Designing a minibinder against acyl-coenzyme A thioesterase 13 from Tetranychidae

Target sequence: MSTPVLSVIRTLMKKRIERDNFDKILEKVVITNAGQGKLTAEMIVGQEHSNRSQNIHGGLIATLIDVLSTLALASTDVESSPDLNNFTESASASVQLNVTYIRPVSVGQTLLIECNTLNRGRTMAYLSVDLFNKNDGKLIARGSHTKILFTKTHSE

Starting binder sequence: DEDLSEEDAARIQAFLIEILQVRASFIMGMFADGASKEDVDEADERFQEVIDDIKEHPREYLAFLN

This is the structural model for those sequences.
């Protein structure tokens, strides 16, 4: 069940890319599924994503982990929303972002990115991301991301 | 839950220090963006709620710390 939730998550991604010049490097990311705190995405590695060795830049991998895991978390909020047409992403603050780099991926190859919300508690969300080379199925990198959850209510 | 080992207590204290640093950076960013006093106070209160929750339930957080 992905169509309404996936559509909202894709819109959130589009807004990030339009709003932030840094995030425009992610314009070729295709989110293929989202919901229940999970997100899958793909990206063909282009020259603009690469380091001098023609492999994806490690800093971009960290950015993918940061942005896409946050959108995976947002899918739980989208599913709880009474009005999907006017959904606004809740504020949150990153506490930790950890990346383990395992293998390179070359220009022309496709990343497969799998994000999960491991736990969403009262105050914290714990997120994970695995990145694979779609061409051979091998693990490229693994990330973890811890975020403080904000409740934006006007309850008093 | 009051009988944390010295190691676990130190891990919780280190985590609380991280949260305080995130709080300071976040609030400074809000001021730089021109956020209202009300919005700053709401965010600051949320950070305090998080800090209090960690202090009240430290074992629940240890499972997620290095």
């Amino acid at each position: 069940m992905s169509t309404p939730v996936l559509s909202v998550i894709r819109t959130l991604m589009k807004k990030r890319i339009e709003r932030d010049n840094f995030d425009k490097i992610l314009e070729k990311v295709v989110i293929t599924n989202a919901g229940q705190g999970k997100l899958t995405a793909e990206m063909i590695v282009g020259q603009e994503h690469s380091n001098r060795s023609q492999n994806i830049h490690g800093g971009l991998i960290a950015t993918l982990i940061d942005v896409l895991s946050t959108l995976a978390l947002a899918s739980t909020d989208v599913e709880s929303s009474p009005d999907l047409n006017n959904f606004t992403e809740s504020a949150s603050a990153s506490v930790q972002l950890n990346v383990t780099y395992i293998r390179p991926v070359s220009v022309g190859q496709t990343l497969l990115i799998e994000c999960n919300t491991l736990n969403r508690g009262r105050t914290m969300a714990y997120l994970s991301v695995d990145l694979f080379n779609k061409n051979d199925g091998k693990l490229i990198a693994r990330g973890s991301h811890t975020k403080i959850l904000f409740t934006k209510t006007h309850s008093e | 839950d009051e009988d944390l080992s010295e190691e676990d207590a130190a891990r919780i204290q280190a985590f609380l220090i991280e949260i305080l640093q995130v709080r300071a950076s976040f609030i400074m960013g809000m001021f730089a963006d021109g956020a209202s006093k009300e919005d700053v106070d709401e965010a600051d209160e949320r950070f305090q709620e998080v800090i209090d929750d960690i202090k009240e339930h430290p074992r629940e957080y240890l499972a997620f710390l290095n």

All structures and binding effects here are computed estimates that experiments would have to confirm.

Glu18Ser with Ile19Tyr in the binder's first helix: keep or toss? Toss; predicted binding worsens greatly. Glu18 only grazes the target's Val95 and Gln96, while Ile19 rests against its Val95 and Ile148. The variant has no reliably modelled pose. A bulky tyrosine may not fit this hydrophobic spot, though neither substitution is isolated.

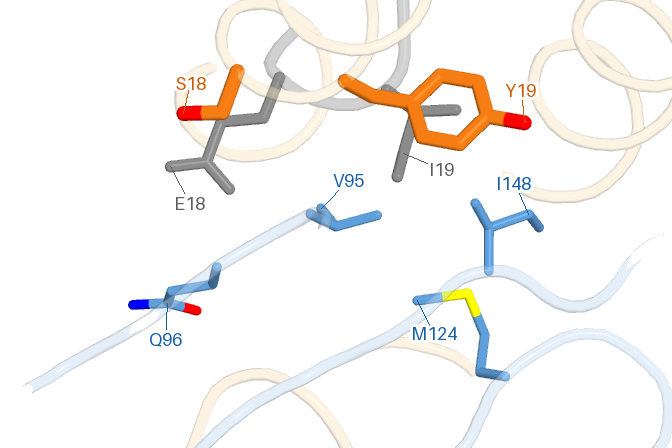
Ile19Tyr and Glu18Ser near the target's Val95, Gln96 and Ile148, with old side chains gray, new ones orange and target residues blue. Here and below, any dashes link polar atoms that lie close in one sampled model; the text goes by what most predictions agree on, which may be fewer bonds.

Would you expect Glu60Gly with Tyr61Thr, in the third helix, to loosen the binder's hold? Yes, the predicted hold loosens sharply. Glycine gives up the salt bridge from Glu60 to the target's Arg122. Tyr61 hydrogen-bonds to the target's Thr123 and lies against Met124, whereas the shorter threonine only brushes Tyr126. Either loss could matter, and glycine may also destabilize the helix.

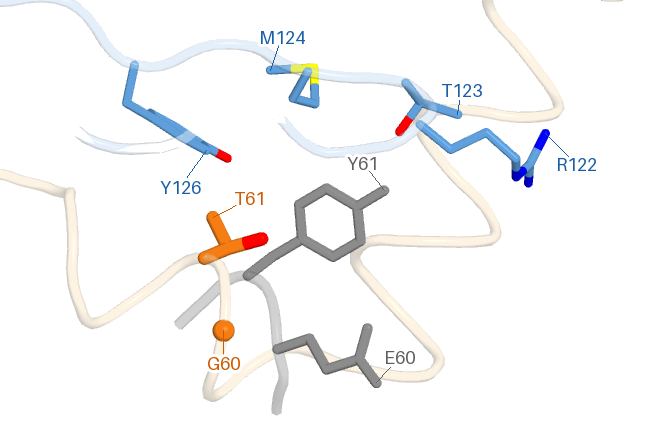
Tyr61Thr and Glu60Gly with the target's Arg122, Thr123, Met124 and Tyr126.

Which way does binding move with Arg46Ser, in the second helix? Downward: predicted binding deteriorates. Arg46 hydrogen-bonds to the target's backbone at Arg122 and Leu149 and leans on Phe150. Serine keeps only the Phe150 contact, so the likely cost in this design is the loss of those bonds with nothing to replace them.

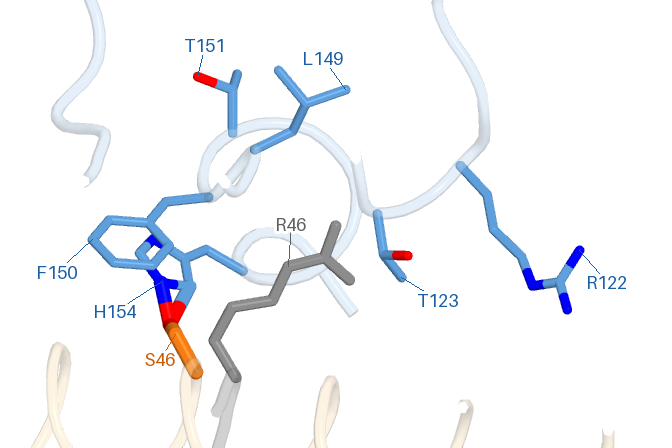
Arg46Ser with the target's Arg122, Leu149 and Phe150.

Is Arg46Val with Glu60Lys a neutral change for binding? No, it is predicted to be detrimental. Valine also keeps the target's Phe150 but cannot make arginine's backbone bonds, and lysine forfeits the salt bridge to the target's Arg122. The binder's Glu49 pairs with that arginine as Asp53 lets go, which apparently does not compensate.

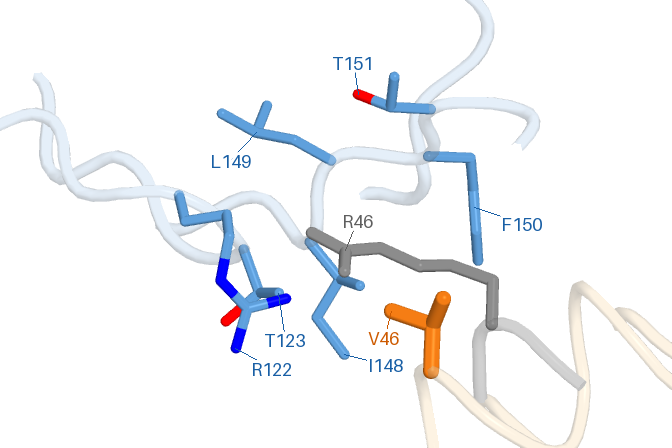
Arg46Val with the target's Arg122, Leu149 and Phe150.

Should Glu18Gln, Val50Ala and Ile54Leu together be kept or tossed? Tossed; computed binding worsens. Gln18 gains a hydrogen bond to the target's Val95 backbone. In the second helix, Ala50 touches the target's Ile148 where valine touched Thr123, and Leu54 loses a faint contact with Met124. The binder's Arg46 also loses its backbone bonds and sits near the target's like-charged Lys152, which may explain the decline without singling out a substitution.

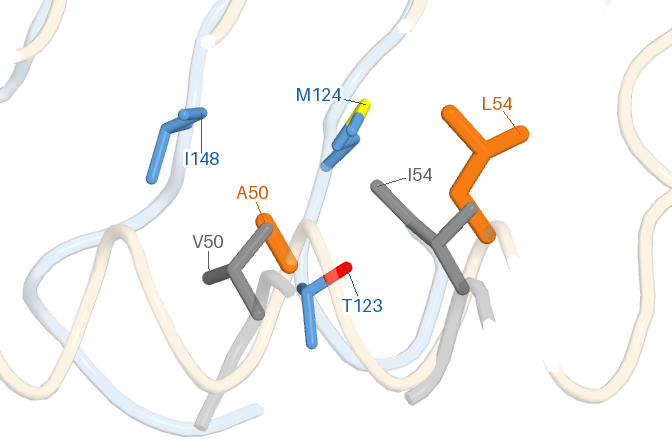
Val50Ala and Ile54Leu with the target's Thr123, Met124 and Ile148.

Would Ile19Lys, Val22Trp and Arg46Val together loosen the hold? Yes, severely in the prediction, which finds no dependable pose. Lysine puts a charge where Ile19 meets the target's Val95 and Ile148. Tryptophan adds bulk where Val22, in the first helix, skims the same patch, and Val46 lacks arginine's hydrogen bonds. Any of these could contribute.

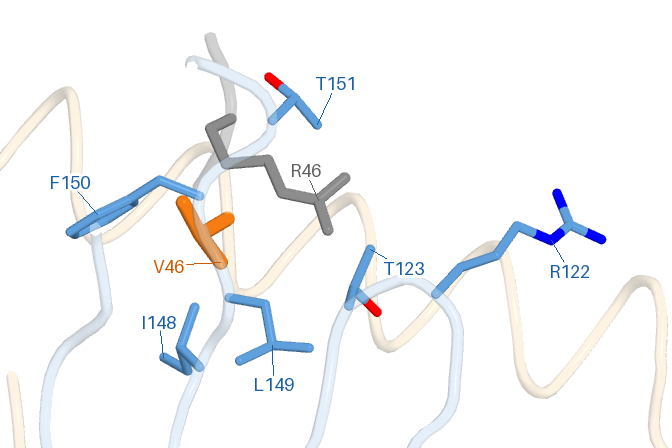
Arg46Val with the target's Arg122, Ile148, Leu149 and Phe150.

In which direction does Asn66Gln shift binding? Neither: predicted binding is about the same. This residue ends the binder's chain, and neither amide side chain makes a lasting contact with the target. The starting sequence remains the best design so far.

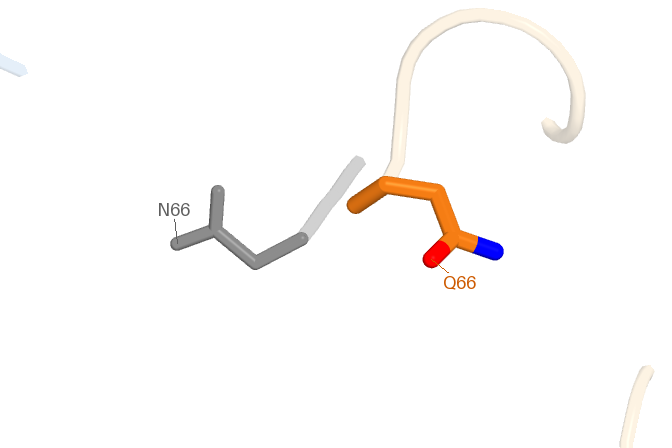
Asn66Gln, with no target residue close enough to be drawn.

Is the combination of Glu18Leu, Val50Thr and Asp53Tyr neutral? No, it is predicted to be highly detrimental. The binder adopts a different pose, with none of the new residues steadily touching the target. Val50 and Asp53, both in the second helix, had rested on the target's Thr123, and Asp53 had paired with Arg122. Disturbing their fit to that loop is a plausible cause.

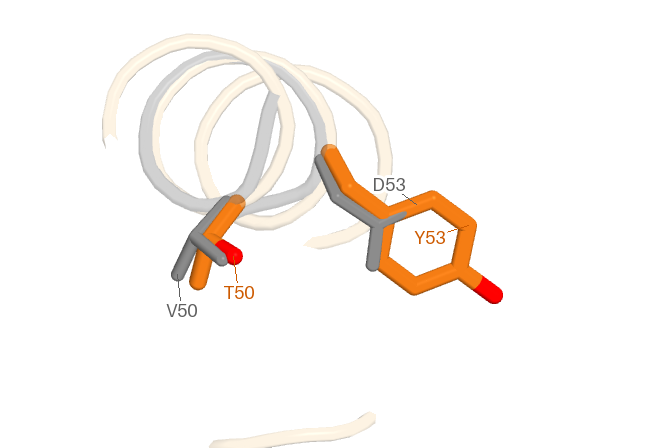
Val50Thr and Asp53Tyr with the old binder laid onto the new pose, where no target residue is close enough to be drawn.

Glu18Leu alone: keep or toss? Either, since predicted binding hardly changes. Leucine settles against the target's Val95, which glutamate only grazed, but the added hydrophobic contact brings no clear gain and is not carried forward here. This suggests that the previous design suffered mainly from its other substitutions.

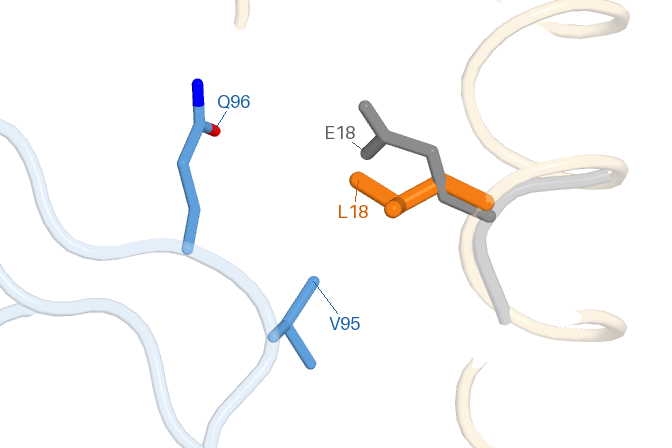
Glu18Leu with the target's Val95 and Gln96.

Would you expect Phe26Tyr with Glu42Ala to loosen the hold? No, the predicted hold tightens. In the first helix, Tyr26 preserves phenylalanine's packing against the target's Ala93 and Phe150. In the second, Ala42 drops a marginal contact with the target's Lys152. The binder's Val22 now sits more firmly on the target's Val95, but these small shifts do not reveal which substitution helps. Both enter the best design so far.

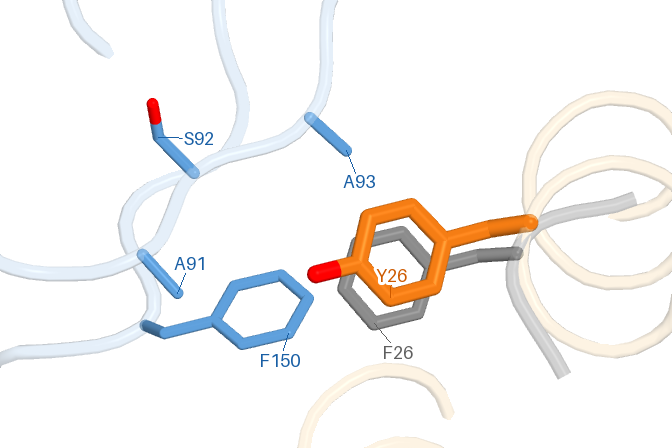
Phe26Tyr with the target's Ala93 and Phe150.

Which way does binding go on adding Glu18Leu, Arg46Ser and Tyr61His? Upward: predicted binding improves, and all three are carried forward. Leu18 extends glutamate's contact with the target's Val95 to Gln96. Ser46 gives up arginine's bonds but stays on the target's Phe150, and this time hydrogen-bonds to Thr151 and the backbone of Thr151 and Lys152. His61 stays on the target's Met124 and trades a hydrogen bond with Thr123 for one with Tyr126.

The gain comes even though the binder's Asp53 and Glu60 lose their salt bridges to the target's Arg122. Histidine is the untried ingredient, but the background has changed too, so it cannot take sole credit. Serine's unfavorable result on its own evidently depended on its surroundings.

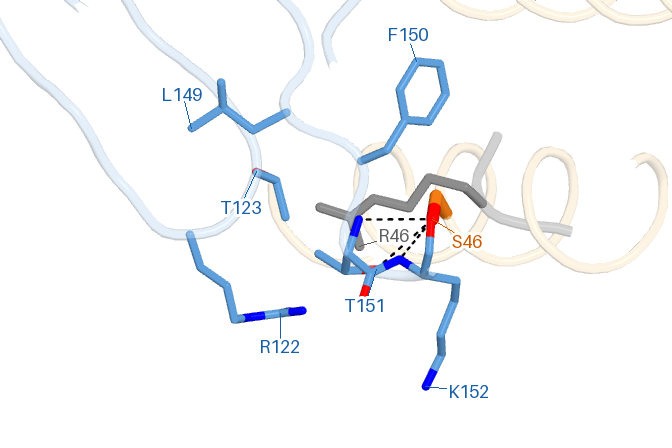
Arg46Ser with the target's Arg122, Phe150, Thr151 and Lys152.

Is Phe47Tyr with Phe64Leu neutral for binding? No, the predicted harm is large. In the second helix, Tyr47 keeps the target's Ile148 and Phe150 but brings a hydroxyl into hydrophobic surroundings. In the third, Leu64 keeps the target's Asn119 and Tyr126 but no longer reaches Leu118. The binder's Ile19 also comes off the target's Val95 and Ile148, suggesting that the packing is disturbed more widely.

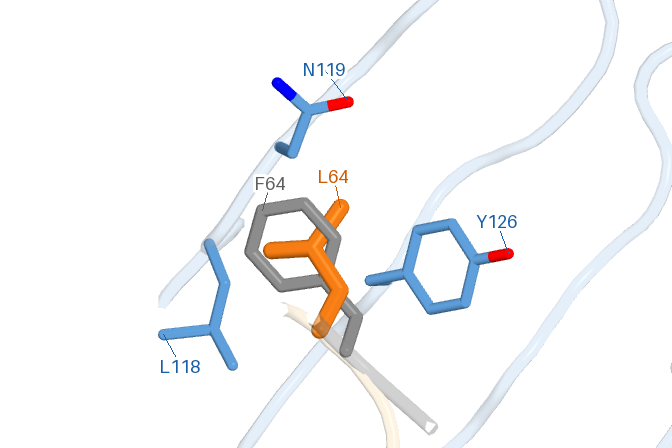
Phe64Leu with the target's Leu118, Asn119 and Tyr126.

His61Phe with Phe64Trp: keep or toss? Toss; modelled binding worsens greatly. Phe61 loses histidine's contact with the target's Met124 and its hydrogen bond to Tyr126. The larger Trp64 leaves the target's Leu118, spreads over Asn119, Met124, Ala125 and Tyr126, and makes a backbone hydrogen bond with Asn119. The binder's Asp53 and Glu60 regain their salt bridges as Glu49 loses its own, but these additions apparently cannot offset the losses.

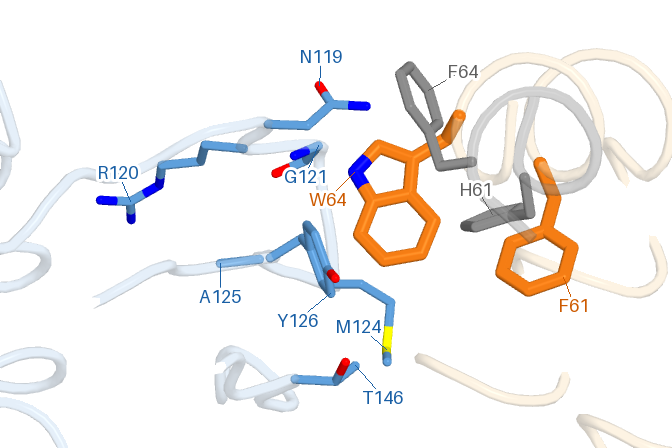
Phe64Trp and His61Phe near the target's Asn119, Met124 and Tyr126, with the old binder laid onto the new pose.

Would Val50Ala alone loosen the hold? No, it is predicted to tighten it, giving a new best design so far. Valine touches the target's Thr123, Met124 and Ile148, while alanine touches only Ile148, and the binder's contacts with the target's His154 also disappear. Contacts alone do not explain the gain; perhaps a smaller side chain lets the helix seat more comfortably. Its earlier, unfavorable appearance involved different companions and a different background.

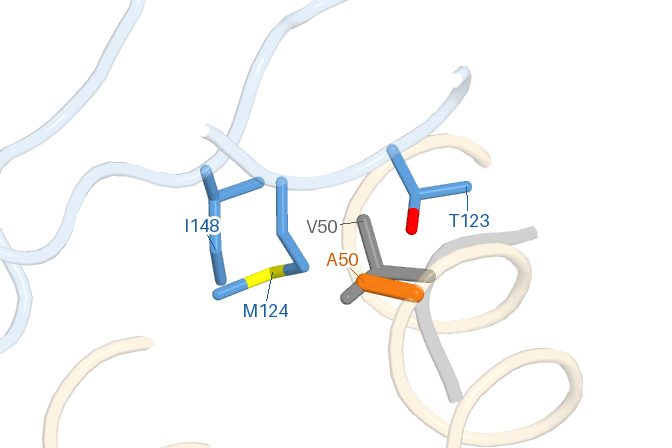
Val50Ala with the target's Thr123, Met124 and Ile148.

In which direction do Phe15Glu, Glu49Lys and Asp53Lys together move binding? Steeply downward, by prediction. In the first helix, Glu15 abandons phenylalanine's packing on the target's Met124, Tyr126 and Thr146, merely brushing Gln96. In the second, Lys49 replaces a salt bridge to the target's Arg122 and a hydrogen bond to Thr151 with a positive charge beside that arginine. Lys53 loses aspartate's hydrogen bond to the target's Thr123. Lost packing and charge repulsion probably both contribute.

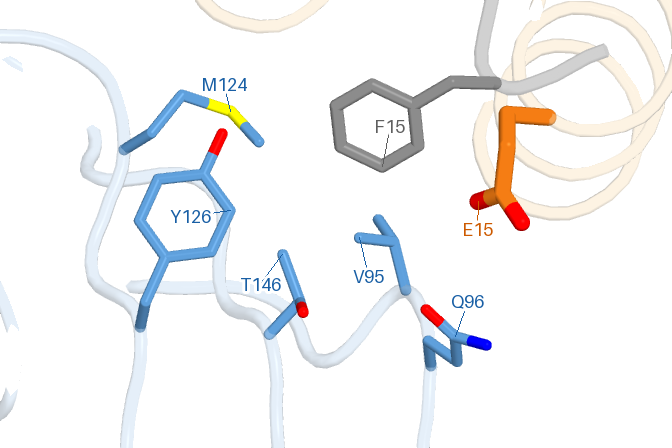
Phe15Glu with the target's Gln96, Met124, Tyr126 and Thr146.

Is Phe15Leu with Leu20Arg a neutral change? Yes, roughly neutral in the prediction, and it is not carried forward. Leu15 only lightly touches the target patch that phenylalanine covered, while position 20, also in the first helix, makes no stable target contact with either side chain. The binder's Ile19 and Ile54 now meet the target's Met124, which may make up for the smaller residue.

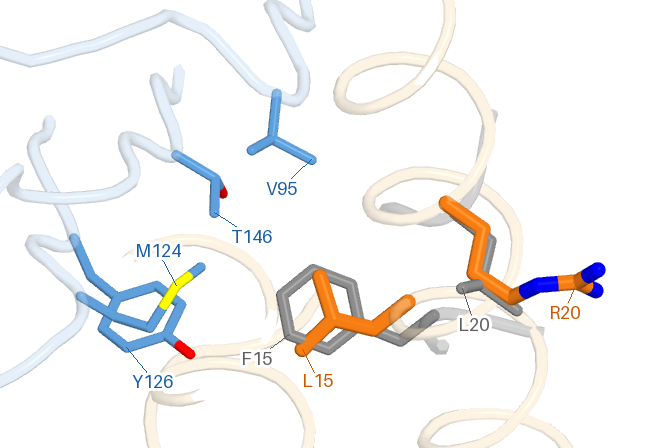
Phe15Leu and Leu20Arg with the target's Val95, Met124, Tyr126 and Thr146.

His61Phe by itself: keep or toss? Toss; predicted binding worsens greatly. Phenylalanine still lies on the target's Met124 but loses both the packing and the hydrogen bond with Tyr126. Histidine and the original tyrosine each combine a ring with a hydrogen-bonding group, whereas phenylalanine and threonine each offer only one of these. The position seems to need both.

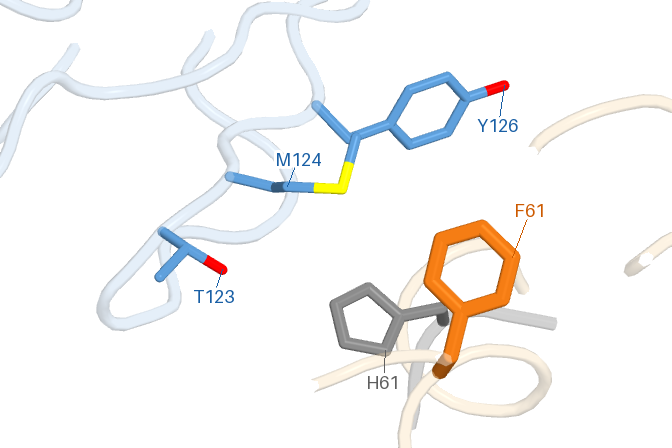
His61Phe with the target's Thr123, Met124 and Tyr126.

Would you expect Asp53Thr to loosen the hold? Yes, the predicted hold loosens. Aspartate packs against the target's Thr123 and hydrogen-bonds to it, while threonine hardly reaches it. The binder's Ser46 gains a bond to the target's Thr151, but losing the carboxylate's fit to the Thr123 loop appears to matter more.

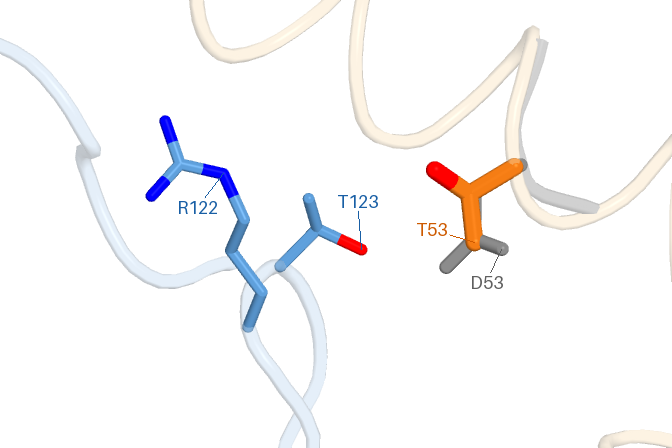
Asp53Thr with the target's Arg122 and Thr123.

The best design overall carries Glu18Leu, Phe26Tyr, Glu42Ala, Arg46Ser, Val50Ala and Tyr61His. It is predicted to bind far better than the starting design, with a confidently modelled interface.

Final binder sequence: DEDLSEEDAARIQAFLILILQVRASYIMGMFADGASKEDVDAADESFQEAIDDIKEHPREHLAFLN

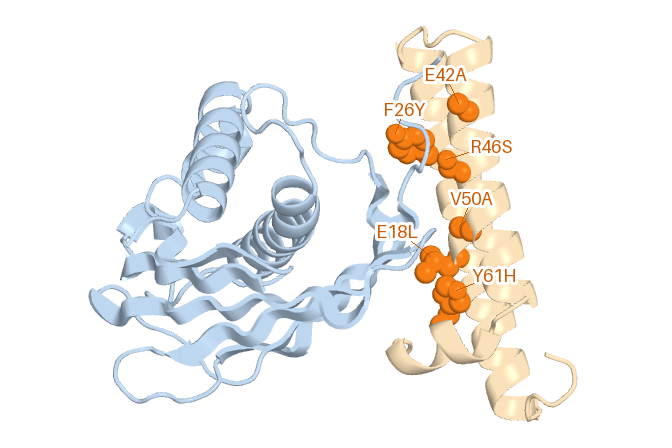
The final complex, with the target pale blue, the binder pale orange and side chains that differ from the start as orange spheres.

The predictions favor hydrophobic cover for the target's strands around Ala93, Val95 and Ile148 and the adjoining Phe150, supplied by the binder's Leu18, Ile19, Val22, Tyr26 and Phe47. Phe15 and Phe64 extend that cover toward the target's Met124, Tyr126 and Leu118, with leucine apparently tolerated at 15. Binder position 50 does best with a small alanine, and a small serine suits 46 in the final setting, though not in the starting one.

Around this core, the predictions favor a hydrogen-bonding ring at binder position 61, such as histidine facing the target's Tyr126, and aspartate at 53 for its Thr123. Glutamates at 45 and 49 complement the target's Lys152 and Arg122. The clearest substitutions to avoid are phenylalanine at 61 and threonine at 53. Evidence from combined substitutions also argues against charge at 15 or 19, extra bulk at 19 or 22, replacing the phenylalanines at 47 and 64, and lysines near the target's Arg122.